Antibody Fv variants against archaeal prefoldin subunit beta

The target is the beta subunit of archaeal prefoldin, a chaperone that holds unfolded proteins. The site spans helical stretches near both ends of its chain, together with part of the C-terminal tail.

Target sequence: MTELNEEMKKELVEYQNMQQQLQLILLQKQQIQIQLNETERAEEELKKSEGKFYRFAGSVLIPKEKEVLKKELKEEKESLELRKSVIQKQEEKITERMNSVRKKFEEYGRGPGGNKSVGDEASAA

Starting Fv: VH: QVQLVQSGAEVKKPGASVKVSCKAFGYNFNIYTLHWVRQAPGQGLEWVGWILPLVGLPRYAQKFQGRVTMTRDTSISTAYMELSRLRSDDTAVYYCARARGVFTNELASWGQGTMVTVSS VL: DIQMTQSPSSVSASVGDRVTIACQASQYIFNALNWYQQRPGKAPQLLIYKASTLYSGVPSRFSGSGSGTDFTLTINSLQPEDFATYYCQQIFTTQFTFGGGTKLEIK

Computed backbone of the complex, before any changes:
Amino acid sequence: MTELNEEMKKELVEYQNMQQQLQLILLQKQQIQIQLNETERAEEELKKSEGKFYRFAGSVLIPKEKEVLKKELKEEKESLELRKSVIQKQEEKITERMNSVRKKFEEYGRGPGGNKSVGDEASAA
Amino acid sequence: QVQLVQSGAEVKKPGASVKVSCKAFGYNFNIYTLHWVRQAPGQGLEWVGWILPLVGLPRYAQKFQGRVTMTRDTSISTAYMELSRLRSDDTAVYYCARARGVFTNELASWGQGTMVTVSS
Amino acid sequence: DIQMTQSPSSVSASVGDRVTIACQASQYIFNALNWYQQRPGKAPQLLIYKASTLYSGVPSRFSGSGSGTDFTLTINSLQPEDFATYYCQQIFTTQFTFGGGTKLEIK
């Protein structure tokens, strides 16, 4: 009885920690998507543009040949897609674990005597 | 039908404590979070916290941490909220509400509310 | 903590009108947004959860839209019983917060 209650408290704490982790994972996924959108826009603008091209290296602008910049943007996009895939797998794994904990609580709550929400006195019959 | 029935109105002096009860009917009390929400007269809603009755562990809004205690008695399907060191701006109607589903936080069923008045 | 800003603070409309109420979050909350209706002297009632899913028994004239930071509750063909105050609530973080409310008055 007491050990079971302590195990369920541990599972609740784990669930709460997973909720916080999921929040972080979702925010990271959104940031990756923003970077993907920016990279795709840069690729579109590069195709349309003529003249000299530059790219930031920190706070410094560095001149770049169009073909070099095109290759760099493609590699960056591929890297971001890989990172997105990893984050999506993490999201799926944590969601499955959270669902497992939820089902444990649902099953525990169905045990004999666990349903009393009103008076349970019955006449002897 | 899900029903939440709260204790009666309270009048308190500043510095006192109040304990409001919420008795649950018509569902498995143990596995749904029970939330507390307050509303000062003429003002909006403010979330105070929740408790999961099965394990008895609560979570509190940061504003109330250190002043609020949420408990339950599963044998009578009743939750309690105690607020200490009362101030006049704690004057409000205090509602209990049940989450829509297991481990969800949308507030589907509400009690009738308990008026707590704090005056000198 | 996430601030939830509702606008307008009040609105007057006639029976049969279409009314929209806005709710804005101070940070990205995806679709973790609920809408509640509170009639005078009554407890709040859940209308919409997950930004756009109608709760059981809520009339189809109510709808919710939006994601991220900007959300809208729409009431089509306003009825006399819709005279109430409406609240949004974010539940994305573990510190749930409500909007300030929008009071809907019938002309």

Nothing here has been assayed; all structures and effects on binding are a model's predictions. Numbering is sequential along each chain and follows no antibody scheme. Binder residues are marked VH or VL, and unmarked residues belong to the target.

In the starting design, VH Leu52, VH Leu54, VH Val55 and VH Leu57 of CDR-H2 cover a patch formed by Met8, Lys9, Leu12, Phe105 and Tyr108. Beside them, VH Phe103 of CDR-H3 rests against Tyr15, Val101, Arg102 and Phe105. The VL loops meet the helix between Gln23 and Gln30.

Mutant 1. VH Ile31→Arg, in CDR-H1, leaves predicted affinity about where it starts. The isoleucine only grazes Phe105, Glu106 and Gly109, while the arginine brings its positive charge near that of Arg110. VH Leu57 and VH Val102 also lose contacts, yet neither this nor the like charge carries an evident cost. The change is not kept.

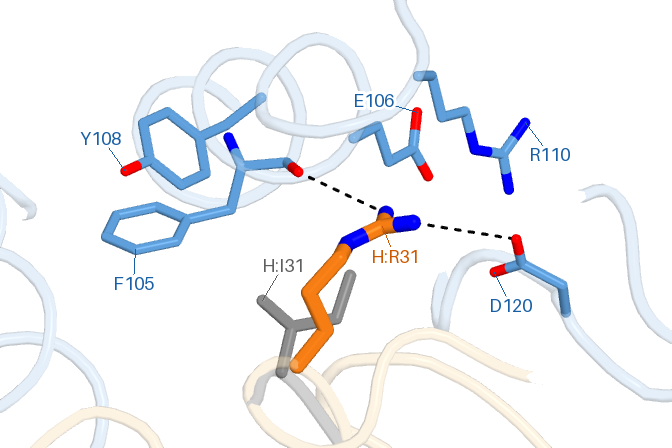
VH Ile31→Arg, with the old side chain in gray overlaid on the new pose, the new one in orange, and target Phe105, Glu106, Tyr108, Arg110 and Asp120 in blue. Here and below, any dashes link polar atoms that lie close in one sampled model; the description keeps to bonds found in a majority of the models.

Mutant 2. With VH Tyr27→Arg in CDR-H1, the modelled interaction is essentially unchanged. The pose shifts, a backbone hydrogen bond to Ser117 gives way to a faint contact with Asn115, and VH Leu54 leaves Tyr108. That bond to the tail may be worth little. The starting design stays.

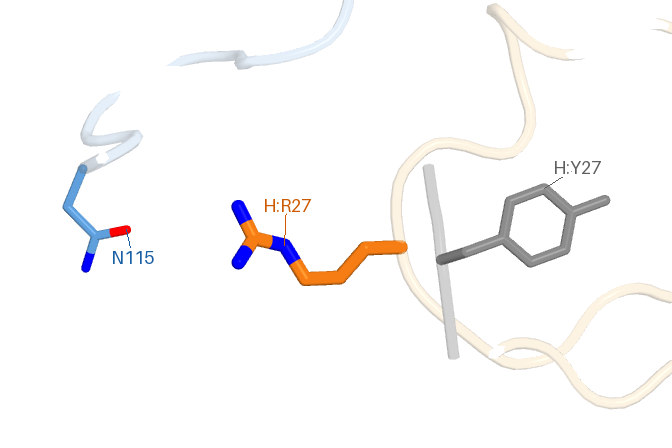
VH Tyr27→Arg near target Asn115, with the old binder overlaid on the new pose.

Mutant 3. VH Asn105→Tyr, in CDR-H3, comes out level in the prediction and is not kept. The asparagine has no stable partner, whereas the tyrosine, in a shifted pose, lies against Gln19 and hydrogen bonds to it. An added contact need not bring a net gain, perhaps because these polar groups must give up water to meet.

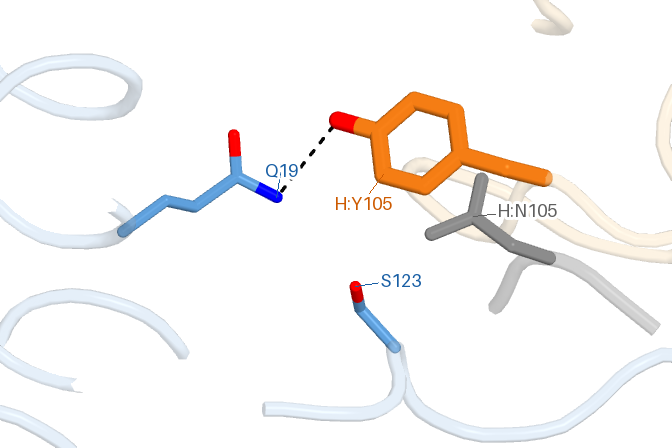
VH Asn105→Tyr with target Gln19 and Ser123.

Mutant 4. Pairing VH Ile31→Arg with VL Phe30→Tyr in CDR-L1 gives much the same predicted affinity as the start, and neither is retained. The arginine skims the target from Phe105 to Arg110. The tyrosine keeps the old ring's contacts with Leu26 and Gln30 and adds a hydrogen bond to the Leu26 backbone, but gives up Leu27. The shifted pose also breaks the bond from VH Asn28 to Gly109, so gains and losses may cancel.

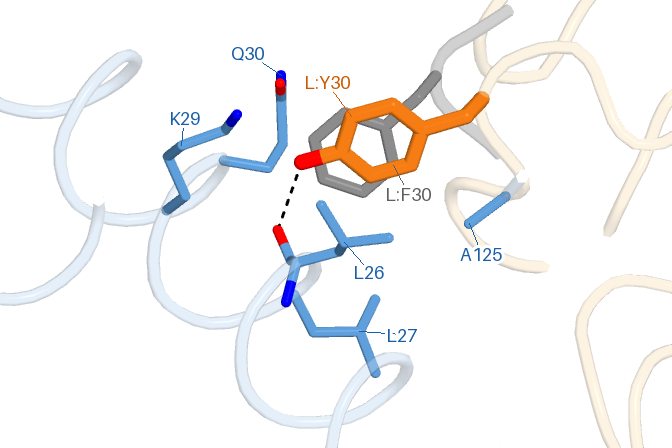
VL Phe30→Tyr among target Leu26, Leu27, Lys29 and Gln30.

Mutant 5. VH Val102→Phe and VH Ala108→Gly, both in CDR-H3, make no appreciable difference to the modelled interaction. Valine meets Arg102 and Glu106, while phenylalanine keeps only Glu106, and VH position 108 has no lasting contact either way. As the pose moves, VH Ile31 gains Tyr108 but VH Phe103 loses Val101, among other losses. The starting design remains the best so far.

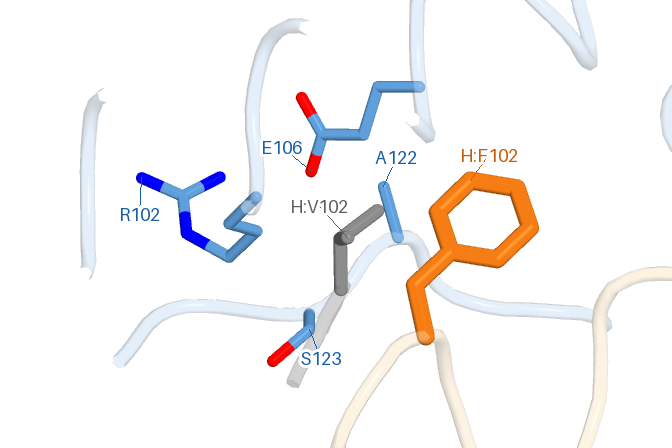
VH Val102→Phe with target Arg102, Glu106, Ala122 and Ser123.

Mutant 6. VL Phe30→Trp is expected to make a weaker binder and is dropped. Phenylalanine fits against Leu26, Leu27 and Gln30, but the tryptophan mutant cannot be placed reliably, so its contacts are unknown. Since tyrosine is tolerated in mutant 4, one tentative reading is that this surface suits a single ring better than a bulkier fused one.

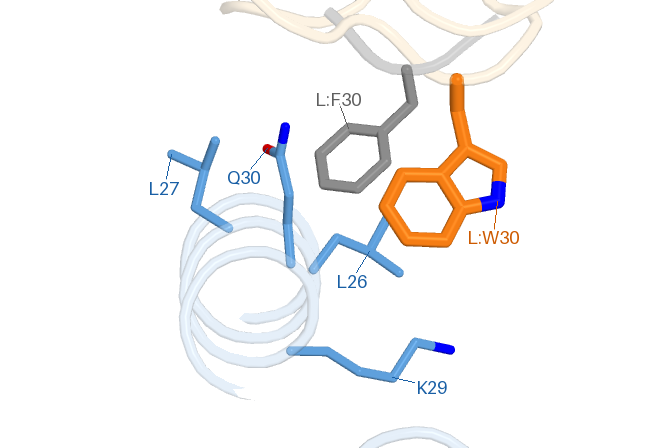
VL Phe30→Trp among target Leu26, Leu27, Lys29 and Gln30.

Mutant 7. VH Val102→Met comes out ahead in the prediction and becomes the best design so far. Where valine lies against the charged Arg102 and Glu106, methionine reaches Phe105. A flexible, unbranched chain may find this hydrophobic partner more easily than valine or the rigid ring of mutant 5. The pose shifts as well: VL Thr94 gains Gln20, VH Leu54 trades Phe105 and Tyr108 for Leu4, and VH Asn28 loses its bond to Gly109.

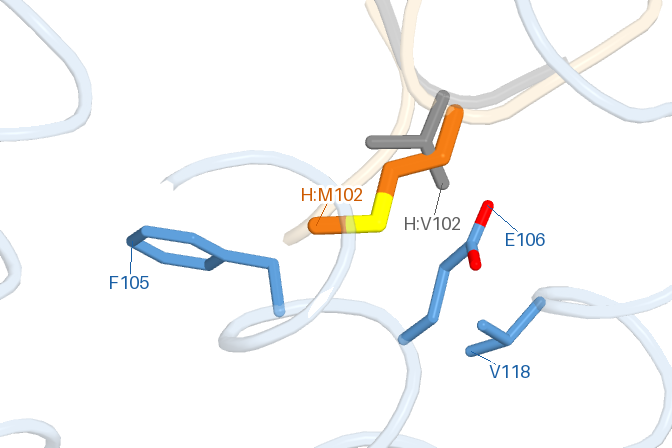
VH Val102→Met with target Phe105, Glu106 and Val118, the old binder overlaid on the new pose.

Mutant 8. Adding VH Pro58→Thr, in CDR-H2, raises predicted affinity, and the change is carried forward with VH Met102. Neither side chain holds a steady contact with the target, but the neighbouring VH Leu57 gains Gln16. The effect is probably indirect: proline restricts the backbone, and replacing it may let the loop settle against the helix.

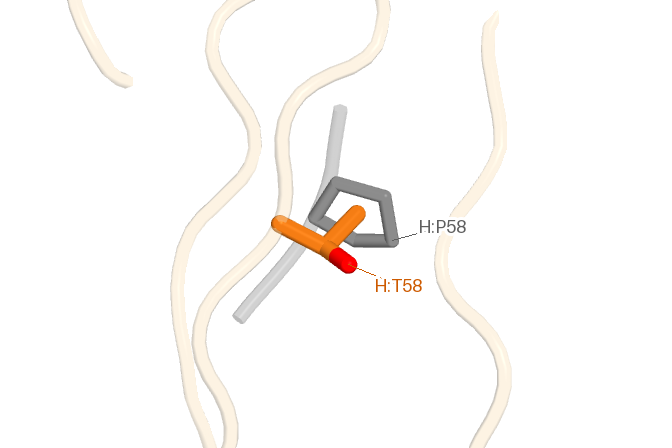
VH Pro58→Thr, with no target residue close enough to draw.

Mutant 9. With VH Ile31→Arg and VH Leu52→Ile together, the modelled interaction gets stronger, and both are kept. VH Ile31 by now rests on Tyr108, whereas the arginine only brushes Phe105, Glu106 and Gly109. VH position 52 touches Leu12 before and after. Around it, CDR-H2 is reseated in a shifted pose: VH Leu54 exchanges Leu4 for Phe105, VH Val55 exchanges Val13 for Met8, and VH Leu57 exchanges Gln16 for Leu12. A better hydrophobic fit could explain the gain, but neither change is tried alone in this background.

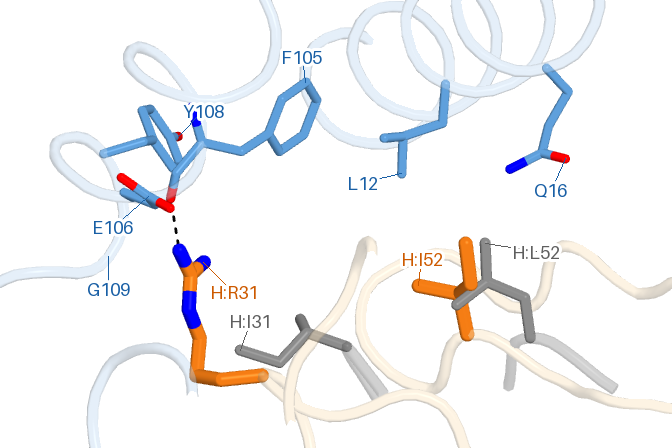
VH Ile31→Arg and VH Leu52→Ile with target Leu12, Gln16, Phe105, Glu106, Tyr108 and Gly109.

Mutant 10. VH Tyr32→Trp in CDR-H1, combined with VH Leu57→Phe, falls far behind the best design so far in the prediction. Both rings at VH position 32 make only glancing contact with the tail around Asp120. The phenylalanine keeps the leucine's contact with Val13 but loses Leu12. The pose shifts, VH Val55 leaves Met8, and VH Arg59 loses its hydrogen bond to Gln16. A rigid ring may unseat CDR-H2, although the tryptophan could share the blame.

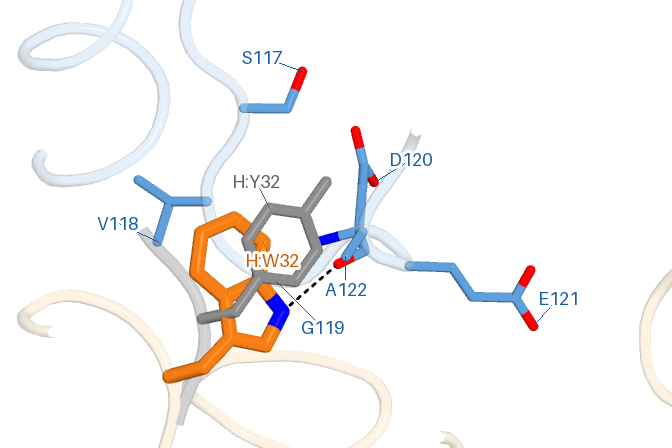
VH Tyr32→Trp beside target residues Ser117 to Ala122.

Mutant 11. After VH Arg31→Ser and VH Tyr32→His, predicted affinity holds steady, and the pair is not adopted. In a shifted pose, the small serine sits against Gly109, which arginine only brushes, and histidine loses the tyrosine's light touch on Gly119 and Asp120. This suggests that neither the arginine nor the tyrosine is essential.

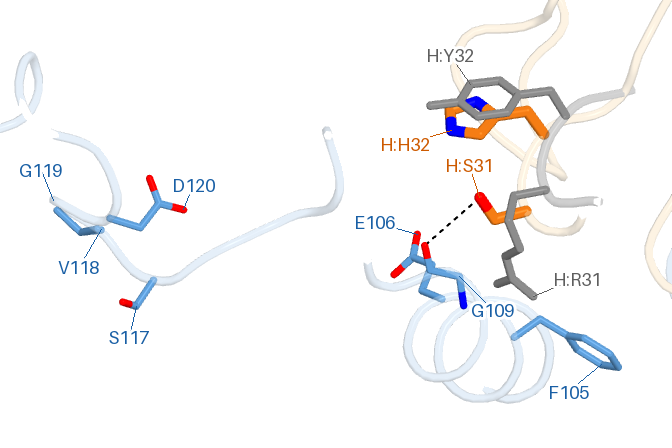
VH Arg31→Ser and VH Tyr32→His with target Phe105, Glu106, Gly109 and Ser117 to Asp120.

Mutant 12. VH Gly101→Ser, in CDR-H3, is expected to bind about as well as the best design so far, which stays in place. Glycine has no regular partner and serine only just reaches Gly119. There seems to be room for a small side chain, but little for it to hold.

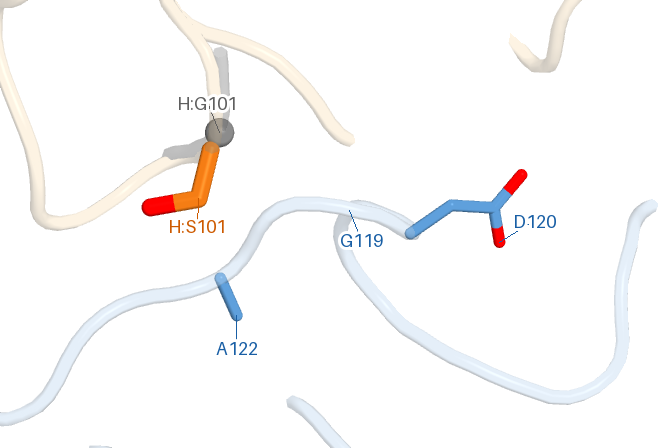
VH Gly101→Ser near target Gly119, Asp120 and Ala122.

Mutant 13. The prediction is again level for VH Arg100→Phe in CDR-H3, and the change is not kept. Both side chains skim Gly119, Asp120 and Glu121, and the ring also grazes Ala122. Elsewhere, VH Arg31 gains a salt bridge to Asp120 and a hydrogen bond to the Tyr108 backbone, while VH Tyr32 bonds to Ser117. These links bring no net benefit, possibly because the glycine-rich tail is mobile.

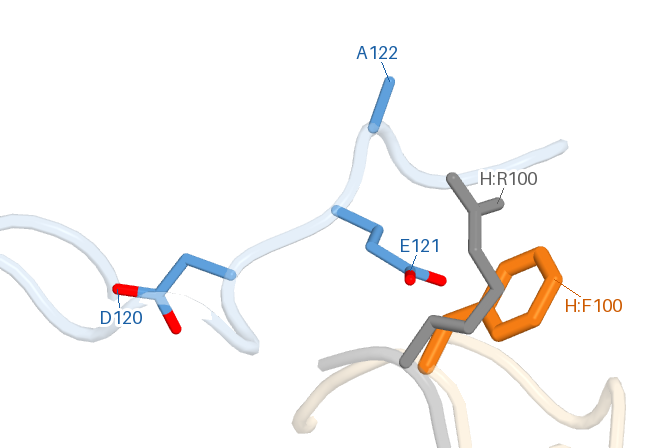
VH Arg100→Phe near target Asp120, Glu121 and Ala122.

Mutant 14. VH Val55→Tyr with VH Leu57→Met lowers predicted affinity, and both are dropped. Tyrosine keeps the valine's contacts with Lys9 and Leu12 but loses Met8. Methionine keeps the leucine's Leu12 and Val13 and adds Gln16. The pose shifts, and VH Met102 loses a contact it has by now made with Leu12. Extra bulk in CDR-H2 may disturb the shared hydrophobic patch, though the effects of the two changes cannot be separated.

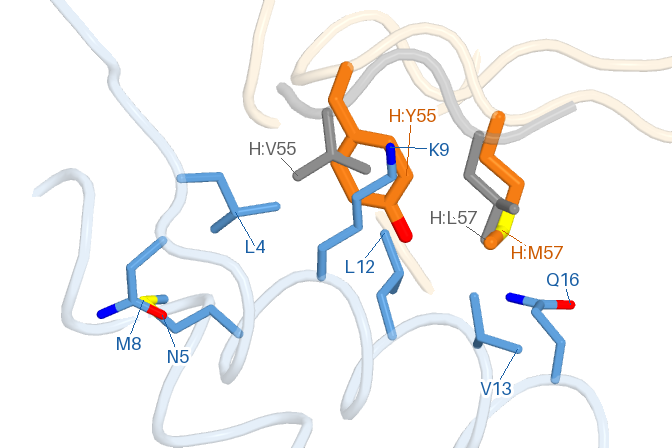
VH Val55→Tyr and VH Leu57→Met with target Met8, Lys9, Leu12, Val13 and Gln16.

The best design overall is mutant 9, which carries VH Ile31→Arg, VH Leu52→Ile, VH Pro58→Thr and VH Val102→Met, with VL unchanged. It comes out far ahead of the start in the prediction, and its interface is modelled with moderate confidence.

Final Fv: VH: QVQLVQSGAEVKKPGASVKVSCKAFGYNFNRYTLHWVRQAPGQGLEWVGWIIPLVGLTRYAQKFQGRVTMTRDTSISTAYMELSRLRSDDTAVYYCARARGMFTNELASWGQGTMVTVSS VL: DIQMTQSPSSVSASVGDRVTIACQASQYIFNALNWYQQRPGKAPQLLIYKASTLYSGVPSRFSGSGSGTDFTLTINSLQPEDFATYYCQQIFTTQFTFGGGTKLEIK

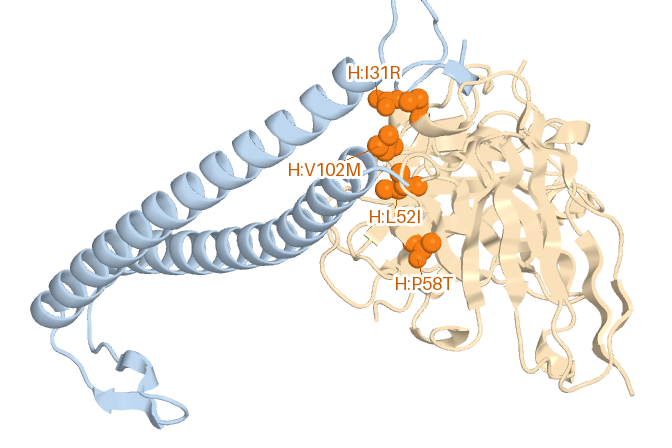
The whole final complex, with the target in pale blue, the binder in pale orange and the side chains that differ from the start as orange spheres.

Against this target, the predictions favor hydrophobic cover centred on Leu12 and Phe105. Medium-sized aliphatic side chains supply it from CDR-H2, through VH Ile52, VH Leu54, VH Val55 and VH Leu57, with threonine preferred to proline at VH position 58. CDR-H3 adds a flexible methionine at VH position 102 and the ring of VH Phe103, which also reaches Tyr15 and Arg102. At the edge of this patch, VH Trp50 lies against Gln16 and VH Arg59 hydrogen bonds to it. Farther along the helix, VL Thr94 meets Gln20, and the rings of VL Tyr28, VL Phe30 and VL Phe92 cover Gln23, Leu26, Leu27 and Gln30. Several of these positions are never varied, so their roles rest on modelled contacts alone.

The predictions disfavor tryptophan at VL position 30, and also the paired changes that put an aromatic ring at VH position 55 or 57. Extra polar contacts to Gln19 or the tail bring no clear predicted gain, so the fit to the hydrophobic helix faces takes priority.